Designing a minibinder against a PPC domain protein

The target was a PPC domain-containing protein from Amygdaloideae, and the sequence used may be only one domain of it.

Target sequence: MSTEGDPDPDAPTNTIPGASSSAASRPRGRPRGAKSKPKPPIIITQDTPNALTSHIFEVSSGSDIVDSVKTYATRRGRGVCVLSGSGAVTNVNLRQPATAVLPLGSSSPVMAMHGRFEILSLTGTCLPPPAPPEASGLALFLAGGQGQIVGGSVVGPLRASGPVILIVVSFANAACDRLPLEEEE

Starting binder, a 64-residue design with two helices: NKQKLIIQLPHALINMLDIYKAKKILKIAKGPASRKFVEAHLEDFERKLKRTLKQVKRTWRELQ

Modelled complex:
Amino acid sequence: MSTEGDPDPDAPTNTIPGASSSAASRPRGRPRGAKSKPKPPIIITQDTPNALTSHIFEVSSGSDIVDSVKTYATRRGRGVCVLSGSGAVTNVNLRQPATAVLPLGSSSPVMAMHGRFEILSLTGTCLPPPAPPEASGLALFLAGGQGQIVGGSVVGPLRASGPVILIVVSFANAACDRLPLEEEE
Amino acid sequence: NKQKLIIQLPHALINMLDIYKAKKILKIAKGPASRKFVEAHLEDFERKLKRTLKQVKRTWRELQ
């Protein structure tokens, strides 16, 4: 049974970590395995075009973080997950979950936060079309005065006050591959 | 179909990260008001994760 012979079994098994900055990772502890390989039919050879790629974004002061991430995702046709954000934002609107009973008594689920706040946590997804808009969203926690914590889902623009650094990963349809690789350990 | 998973899986991953980060923030929250606030969001993230995982499981079965 001659499968497609000698695919590179040393395929860089891990150039996927979105950074692909594994510059020193030469394939060296990885012998090609033996000479004969009764391999199953399909080898996922390289998912590099569809692999996760990490990036560090800087969003300039005054710019809208939501729009910046959305523009990136749309231009690249890739989904983006924001894993981390650091810096400060100003004049944020935050949607509260239904279980967050606020003493406000108003039925408005959106809190307008005036002024400048430091980011404690920023996470979320941004999916390009054809995903529906509601499939994208950012969750944010902020440091308020006197050690208070405020947070919610971002509604409308999220303006950077000073530079904001995001750590993001982008991804495509990598999950569409079959992984038939039968291996023997 | 497969396009549903492309949306659902990243949401599941982000929901897990949301939970992790909310739990860390809860440990540094000062005062009962801040703790209640973070706890409410943590509950919401946990609810969203359960929903998303159910959707993933359903979508996966439909692909079989």
């Amino acid at each position: 049974m001659s499968t497609e012979g000698d695919p590179d079994p040393d395929a860089p098994t891990n150039t996927i970590p979105g950074a692909s900055s594994s510059a020193a990772s030469r394939p060296r502890g990885r012998p090609r395995g033996a000479k004969s390989k009764p391999k199953p039919p399909i080898i996922i050879t390289q998912d590099t075009p569809n692999a996760l790629t990490s990036h560090i974004f800087e969003v300039s002061s005054g710019s809208d973080i939501v729009d910046s991430v959305k523009t990136y995702a749309t231009r690249r046709g890739r989904g983006v997950c924001v894993l981390s954000g650091s810096g400060a934002v100003t004049n944020v609107n935050l949607r509260q979950p239904a279980t967050a009973v606020l003493p406000l008594g108003s039925s408005s689920p959106v809190m307008a936060m005036h002024g400048r706040f430091e980011i404690l946590s920023l996470t979320g997804t941004c999916l390009p079309p054809p995903a529906p808009p509601e499939a994208s969203g950012l969750a944010l926690f902020l440091a308020g005065g006197q050690g208070q914590i405020v947070g919610g889902s971002v509604v409308g623009p999220l303006r950077a006050s000073g530079p904001v650094i995001l750590i993001v990963v982008s991804f495509a349809n990598a999950a569409c591959d079959r992984l038939p690789l039968e291996e023997e350990e | 179909n497969k396009q549903k998973l492309i949306i659902q899986l990243p949401h599941a991953l982000i929901n897990m990260l949301d939970i992790y980060k909310a739990k860390k923030i809860l440990k540094i929250a000062k005062g009962p008001a801040s703790r209640k606030f973070v706890e409410a969001h943590l509950e919401d993230f946990e609810r969203k994760l359960k929903r998303t995982l159910k959707q993933v499981k359903r979508t996966w079965r439909e692909l079989q």

The site lay mostly on the target's strands, taking in Cys81 to Ser84, Leu120 to Thr125, Phe141 and Gln148 to Gly152, with loops around Pro97 and Asn173 at its margins. Every structure and binding outcome here came from computational prediction, and none was measured. Each step edited the binder and was compared with the incumbent, the best design up to that point.

In step 1, carrying Lys2Glu/His11Gln/Asn15Leu/Asp44Tyr, the binder was predicted to bind more strongly than the starting design. Positions 2 and 15 made no steady contact before or after. His11 had hydrogen-bonded to target Thr125 and the Ala135 backbone, which Gln11 only grazed, and binder Ser34 lost its bond to the target Ile149 backbone. Tyr44, like Asp44, lay against target Pro97. An aromatic ring may suit proline better than a charge does, but no edit could be credited separately. This design became the incumbent.

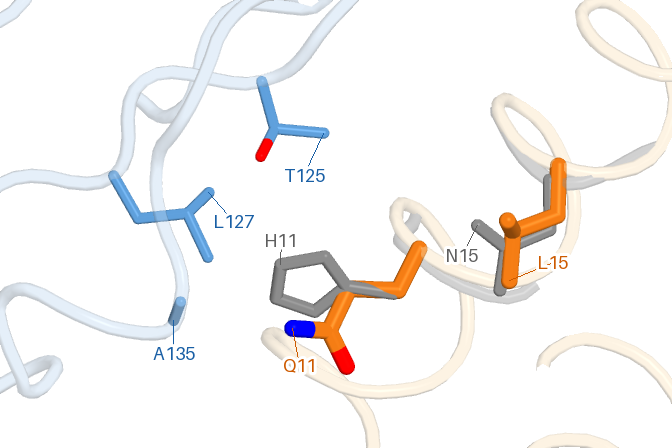
His11Gln and Asn15Leu near target Thr125, Leu127 and Ala135, with old side chains gray, new ones orange and target residues blue. Only one of the repeated predictions is pictured each time, with dashes for its possible hydrogen bonds; the discussion ignores those that don't recur across predictions.

For step 2, Leu5Phe/Ala22Ile/Phe37Lys/Tyr44Thr, the predicted outcome was a large loss of affinity. The variant could not be placed reliably on the target. In the incumbent, Leu5 had brushed target Ala174, Ala22 had met Phe141, Phe37 had covered Gln96 and Val150, and Tyr44 had met Pro97. Removing both aromatic rings may have mattered, though the combination obscured the cause.

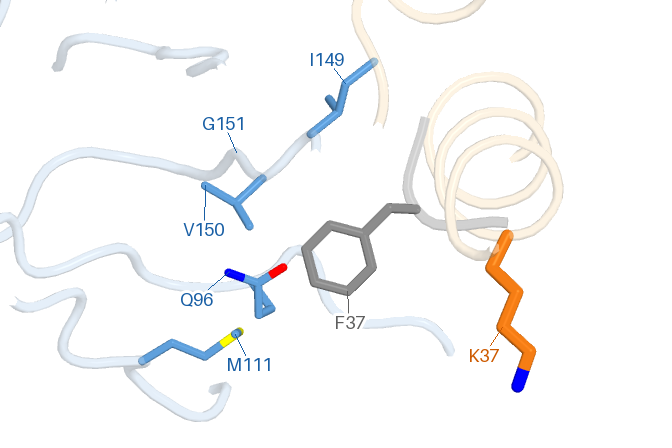
Phe37Lys, overlaid on the earlier pose, beside target Gln96, Met111 and Val150.

If Ile6Val/Leu9Ile/Ile25Trp/Ser34Thr was made, as in step 3, the binder was expected to bind far worse. Again no dependable pose emerged. Ile6 had rested on target Asn173, while Leu9 and Ser34 had made only glancing contact. Ile25 had fitted against target Leu120, Phe141 and Ile149, a hydrophobic patch that tryptophan could plausibly overfill, although that edit was not tested alone.

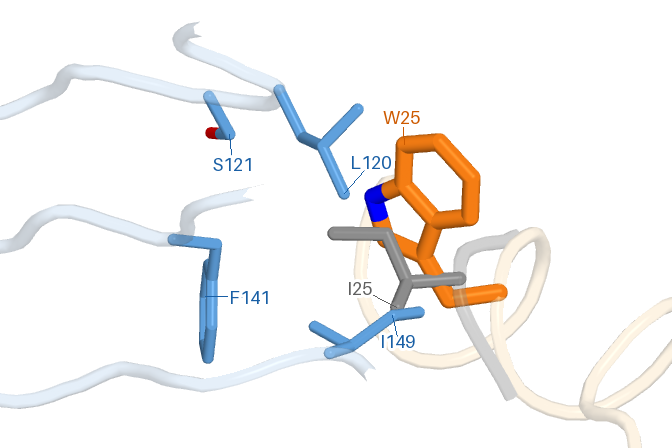
Ile25Trp among target Leu120, Ser121, Phe141 and Ile149.

With Leu9His in step 4, the modelled interaction was much weaker than the incumbent's. Leu9 had only skimmed target Ala174, His9 made no steady contact, and binder Trp60 left target Cys176. These small changes did not explain so large a loss. Leucine may have supported the binder's own helix packing.

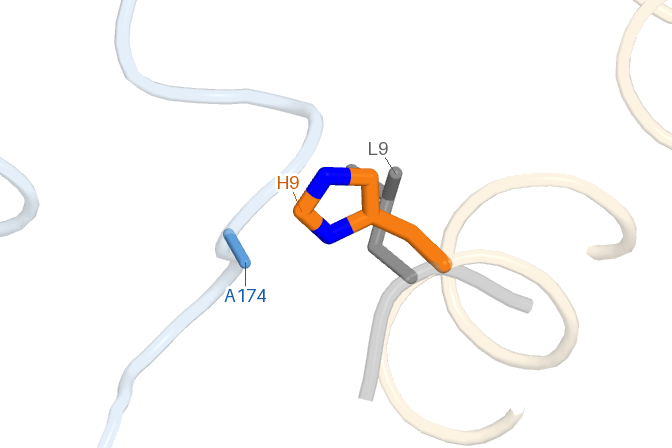
Leu9His near target Ala174.

Step 5, Phe45Thr, gave a predicted loss of affinity. Phe45, on the second helix, had lain against target Phe141, and the short threonine no longer reached the target. Binder Ser34 regained its backbone bond, but Asp18 lost its bond to target Thr123. The likely cost was leaving an aromatic surface less well covered.

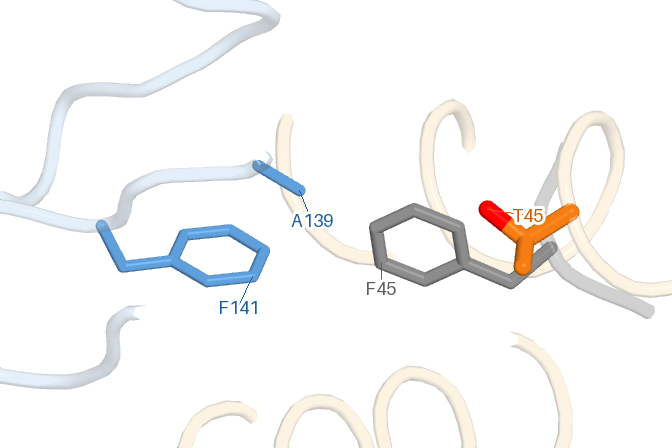
Phe45Thr beside target Ala139 and Phe141.

Once Ala29Ile was made in step 6, computed binding was far worse. Ala29 sat in the loop between the helices, just touching target Ile149, and the variant had no trustworthy pose. A bulkier side chain may have crowded the turn.

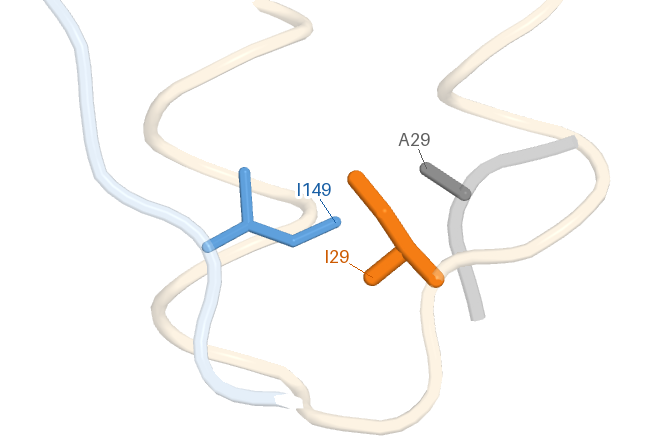
Ala29Ile next to target Ile149.

Carrying Lys21Ser in step 7, the binder formed a weaker predicted interaction. Lys21 had stretched across target Ser121 and Thr123 to hydrogen-bond with the Leu83 backbone. Serine merely grazed Ser121, and binder Ile6 and Ile7 lost contacts farther along the helix. Lysine probably suited this spot because its long chain could pack while its tip reached the backbone.

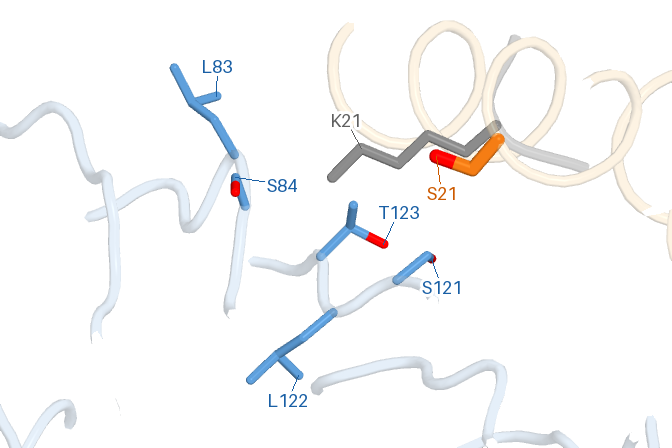
Lys21Ser near target Leu83, Ser121 and Thr123.

For Ile14Asn, step 8, the prediction was lower affinity. Ile14 had covered target Cys81, Gly124 and Thr125. Asn14 hydrogen-bonded to Thr125 and the Gly124 backbone but gave up Cys81, and neighboring contacts shifted. The new bonds apparently did not repay the lost hydrophobic packing. A polar group must shed water to enter an interface, so an added hydrogen bond is not automatically a gain.

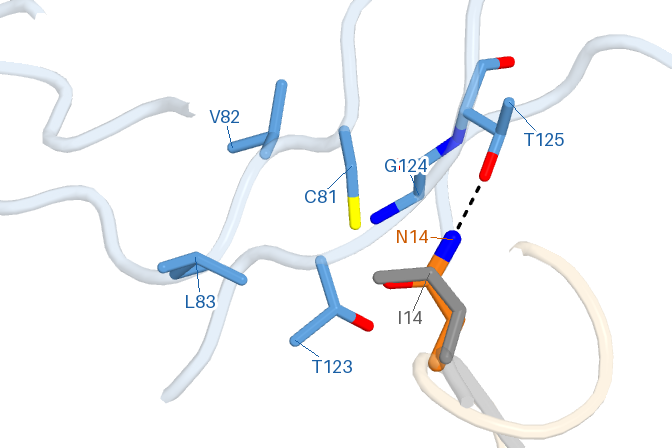
Ile14Asn against target Cys81, Gly124 and Thr125.

When His41Asn was made in step 9, the binder was expected to bind better. Both side chains touched target Pro97 and Phe141, and the differences appeared elsewhere. Binder Ser34 settled against target Ile149 and bonded to its backbone, and Leu5 reached Cys176, while Lys21 lost Ser121. The smaller residue may have let the second helix seat more closely. This design became the incumbent.

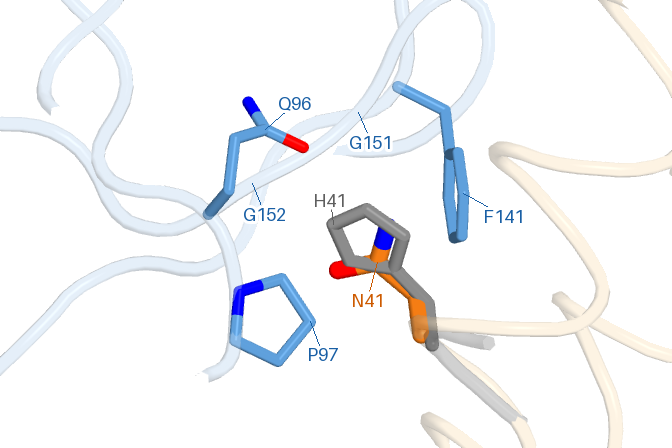
His41Asn near target Pro97, Phe141 and Gly151.

With Ile6Phe/Leu17Lys/Val38Arg/Gln64Gly in step 10, the modelled interaction was far weaker. No reliable pose was found. Ile6 had touched target Asn173, and Gln64 had hydrogen-bonded to Arg178. Leu17 had rested on target Leu83 and Thr123, and Val38 on Phe141. Placing charges on those largely nonpolar surfaces was a plausible cause, but was not isolated.

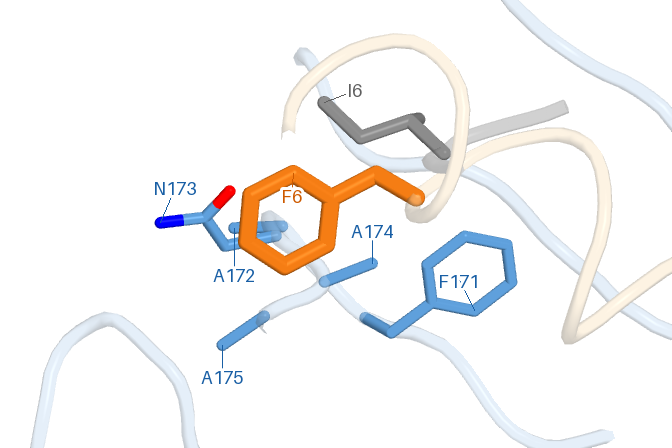
Ile6Phe, overlaid on the earlier pose, near target Phe171, Asn173 and Ala174.

Step 11, Gln55Lys, brought essentially no change in predicted affinity. Neither side chain steadily touched the target, which probably explained the tolerance. Binder Ile6 and Lys21 picked up contacts without evident benefit, and the edit was not kept.

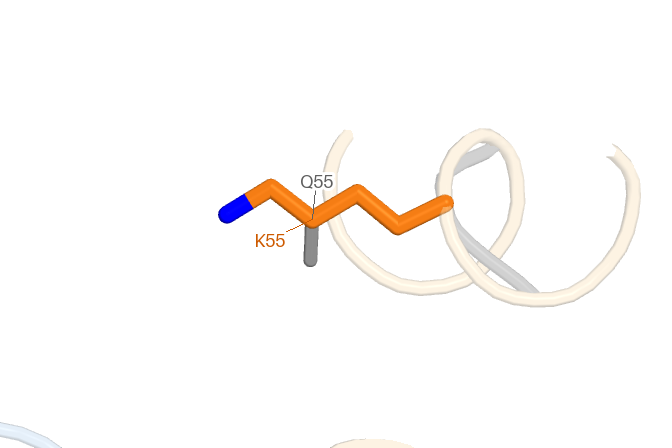
Gln55Lys, with no target residue close enough to draw.

If Ile14Ala/Leu17Met/Lys21Phe/Arg47Gln was made, as in step 12, computed binding was far worse. Ala14 kept only target Gly124, while Met17 preserved leucine's contacts. Phe21 lay on target Ser84, Ser121 and Thr123 but could not bond to the Leu83 backbone, and Gln47 lost a faint touch on Ala98. Binder Ser34 also left Ile149, though Leu13 and Phe37 gained packing. The loss was consistent with steps 7 and 8, without showing each edit's share.

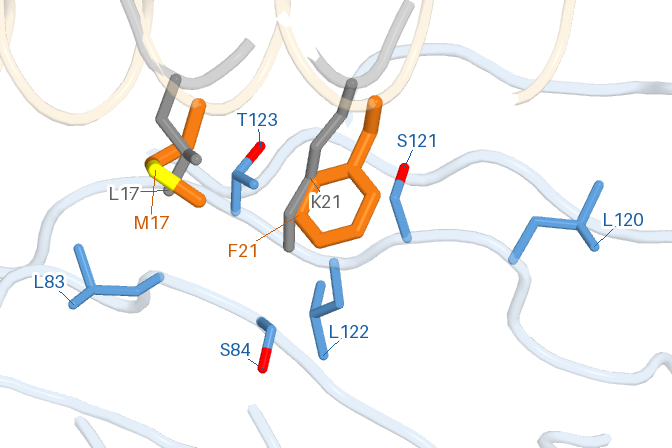
Lys21Phe and Leu17Met over target Leu83, Ser84, Ser121 and Thr123.

Carrying Trp60Asp in step 13, the binder roughly matched the incumbent in predicted strength. Trp60 had lain on target Cys176, whereas aspartate made no steady contact. Binder Gln64 lost its bond to target Arg178, and Ile6 left Asn173. These peripheral contacts seemed to contribute little. The incumbent stayed.

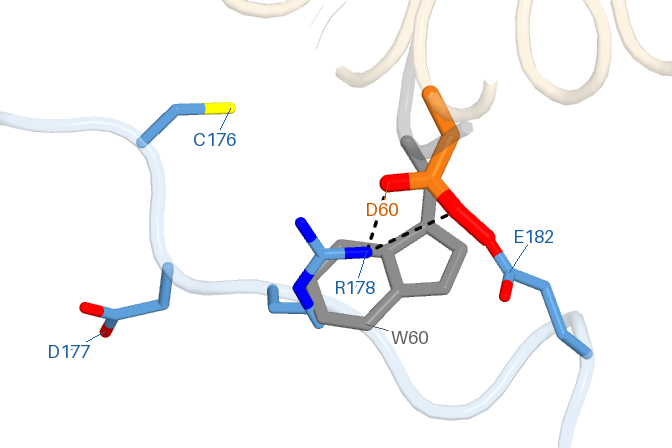
Trp60Asp near target Cys176 and Arg178.

For step 14, Ala22Met, predicted affinity was about the same. Methionine met target Phe141 as alanine had. Binder Phe37 shifted toward Phe141, Ile149 and Gly151, while Val38 lost Phe141 and Phe45 lost Ala139. The extra bulk seemed only to redistribute the packing, and the edit was not kept.

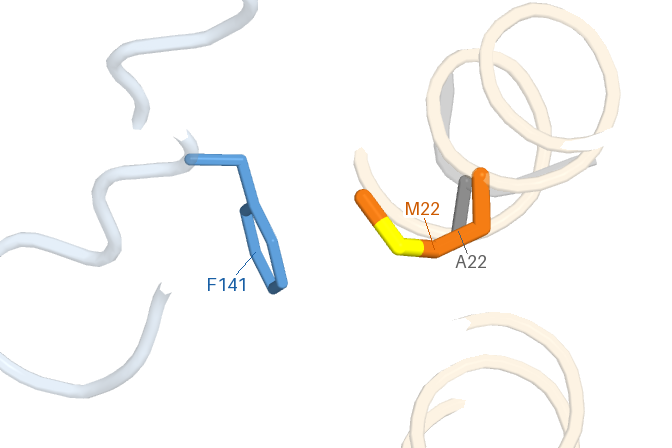
Ala22Met against target Phe141.

With Ile25Lys/Phe37Glu/Val38Glu/Asn41Tyr made in step 15, the binder was expected to bind far worse. It found no convincing pose. Ile25, Val38 and Asn41 had all touched target Phe141, and Phe37 had covered Gln96, Met111 and Val150. Bringing charges and a large ring into this mostly hydrophobic region probably disrupted it, though no single edit could be blamed.

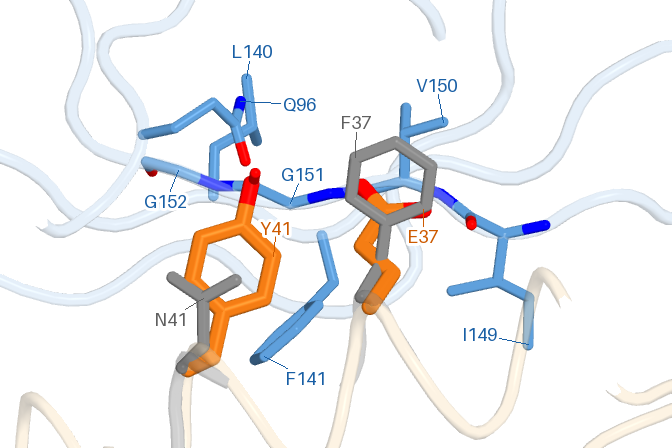
Phe37Glu and Asn41Tyr, overlaid on the earlier pose, near target Gln96, Phe141 and Val150.

Carrying Ala29Asn in step 16, the binder formed a much weaker modelled interaction. Asparagine pressed on target Ile149, which alanine had only brushed. Binder Ile25 lost target Leu120, while Lys21 regained Ser121. More contact at the turn thus brought no advantage.

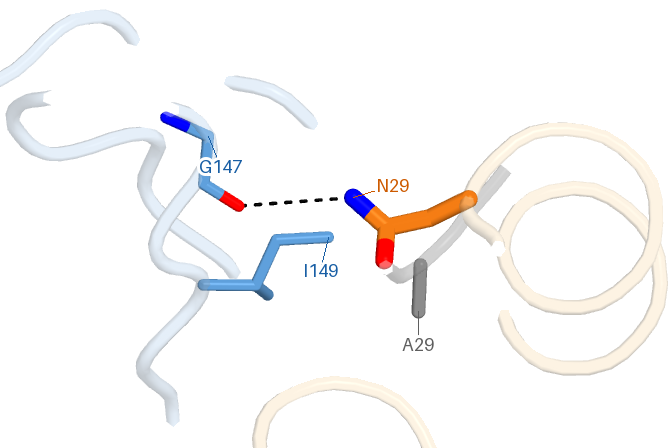
Ala29Asn near target Gly147 and Ile149.

For Ala29Val, step 17, the prediction was a large loss of affinity. Valine also leaned on target Ile149, with the same shifts at binder Ile25 and Lys21, and Gln64 lost its bond to target Arg178. Since isoleucine, asparagine and valine all fared poorly, size looked like a better explanation than polarity.

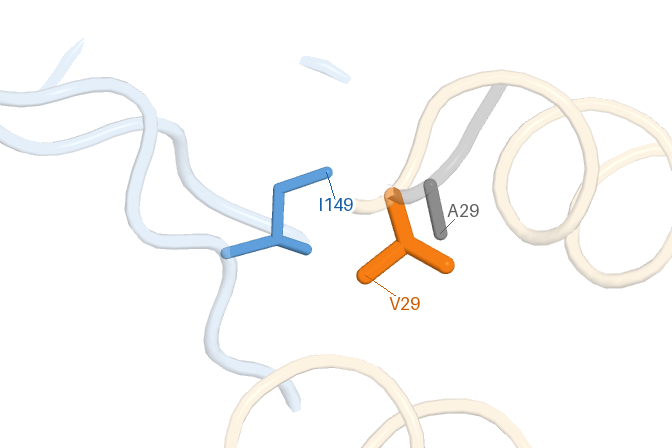
Ala29Val beside target Ile149.

When Phe37Asn was made in step 18, predicted binding was better. Phe37 had covered target Gln96, Met111 and Val150. Asn37 kept Val150 and hydrogen-bonded to Gln96 and the Gly151 backbone, while binder Asn41 came against Gly151. A small amide seemed well matched to these polar partners, enough to outweigh the loss of Met111, of Leu5's contact with target Cys176 and of Ile25's with Leu120. This design became the incumbent.

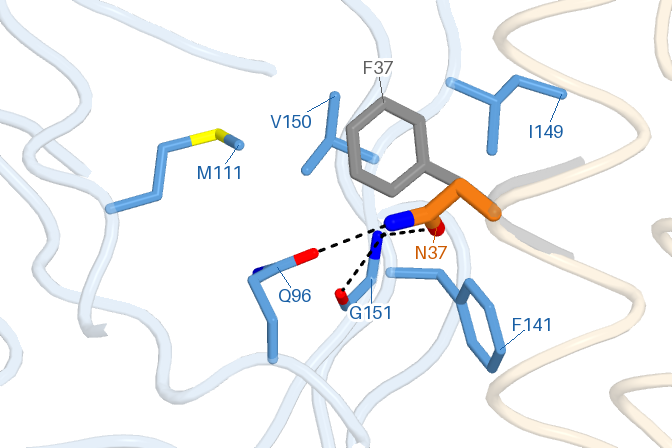
Phe37Asn near target Gln96, Val150 and Gly151.

That design was the best overall, carrying Lys2Glu/His11Gln/Asn15Leu/Phe37Asn/His41Asn/Asp44Tyr. It had a confidently modelled interface and was predicted to bind far better than the start.

Final sequence: NEQKLIIQLPQALILMLDIYKAKKILKIAKGPASRKNVEANLEYFERKLKRTLKQVKRTWRELQ

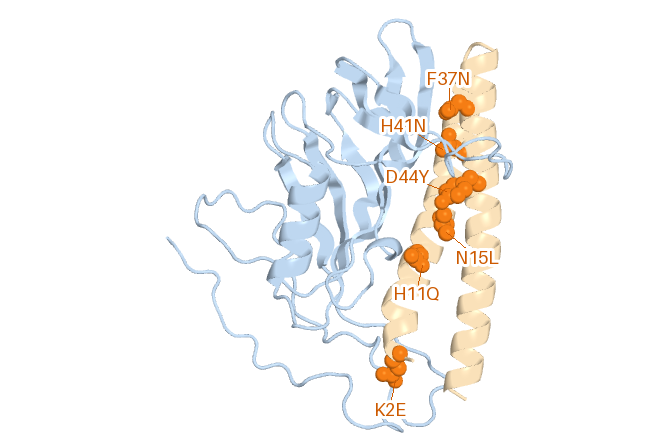
The final complex, with the target pale blue, the binder pale orange and side chains that differ from the start as orange spheres.

The predictions favored a binder that covered the target's strands with hydrophobic side chains and placed polar ones where partners were within reach. On the first helix, they favored nonpolar Ile14 over target Cys81 and Gly124, and long Lys21 reaching the Leu83 backbone. On the second, they favored aromatic Phe45 against target Phe141, and small amides at 37 and 41 near Gln96, Pro97 and Gly151. Binder Leu17, Ile25 and Val38 completed the hydrophobic face and Tyr44 met target Pro97, though these were changed only in combinations. Leu9 was worth keeping despite its slight contact, whereas positions 22, 55 and 60 each tolerated a substitution.

The predictions argued against anything larger than alanine at 29, asparagine at 14, histidine at 9, and short replacements at 21 or 45. Less certainly, they also argued against charges on the binder's hydrophobic face.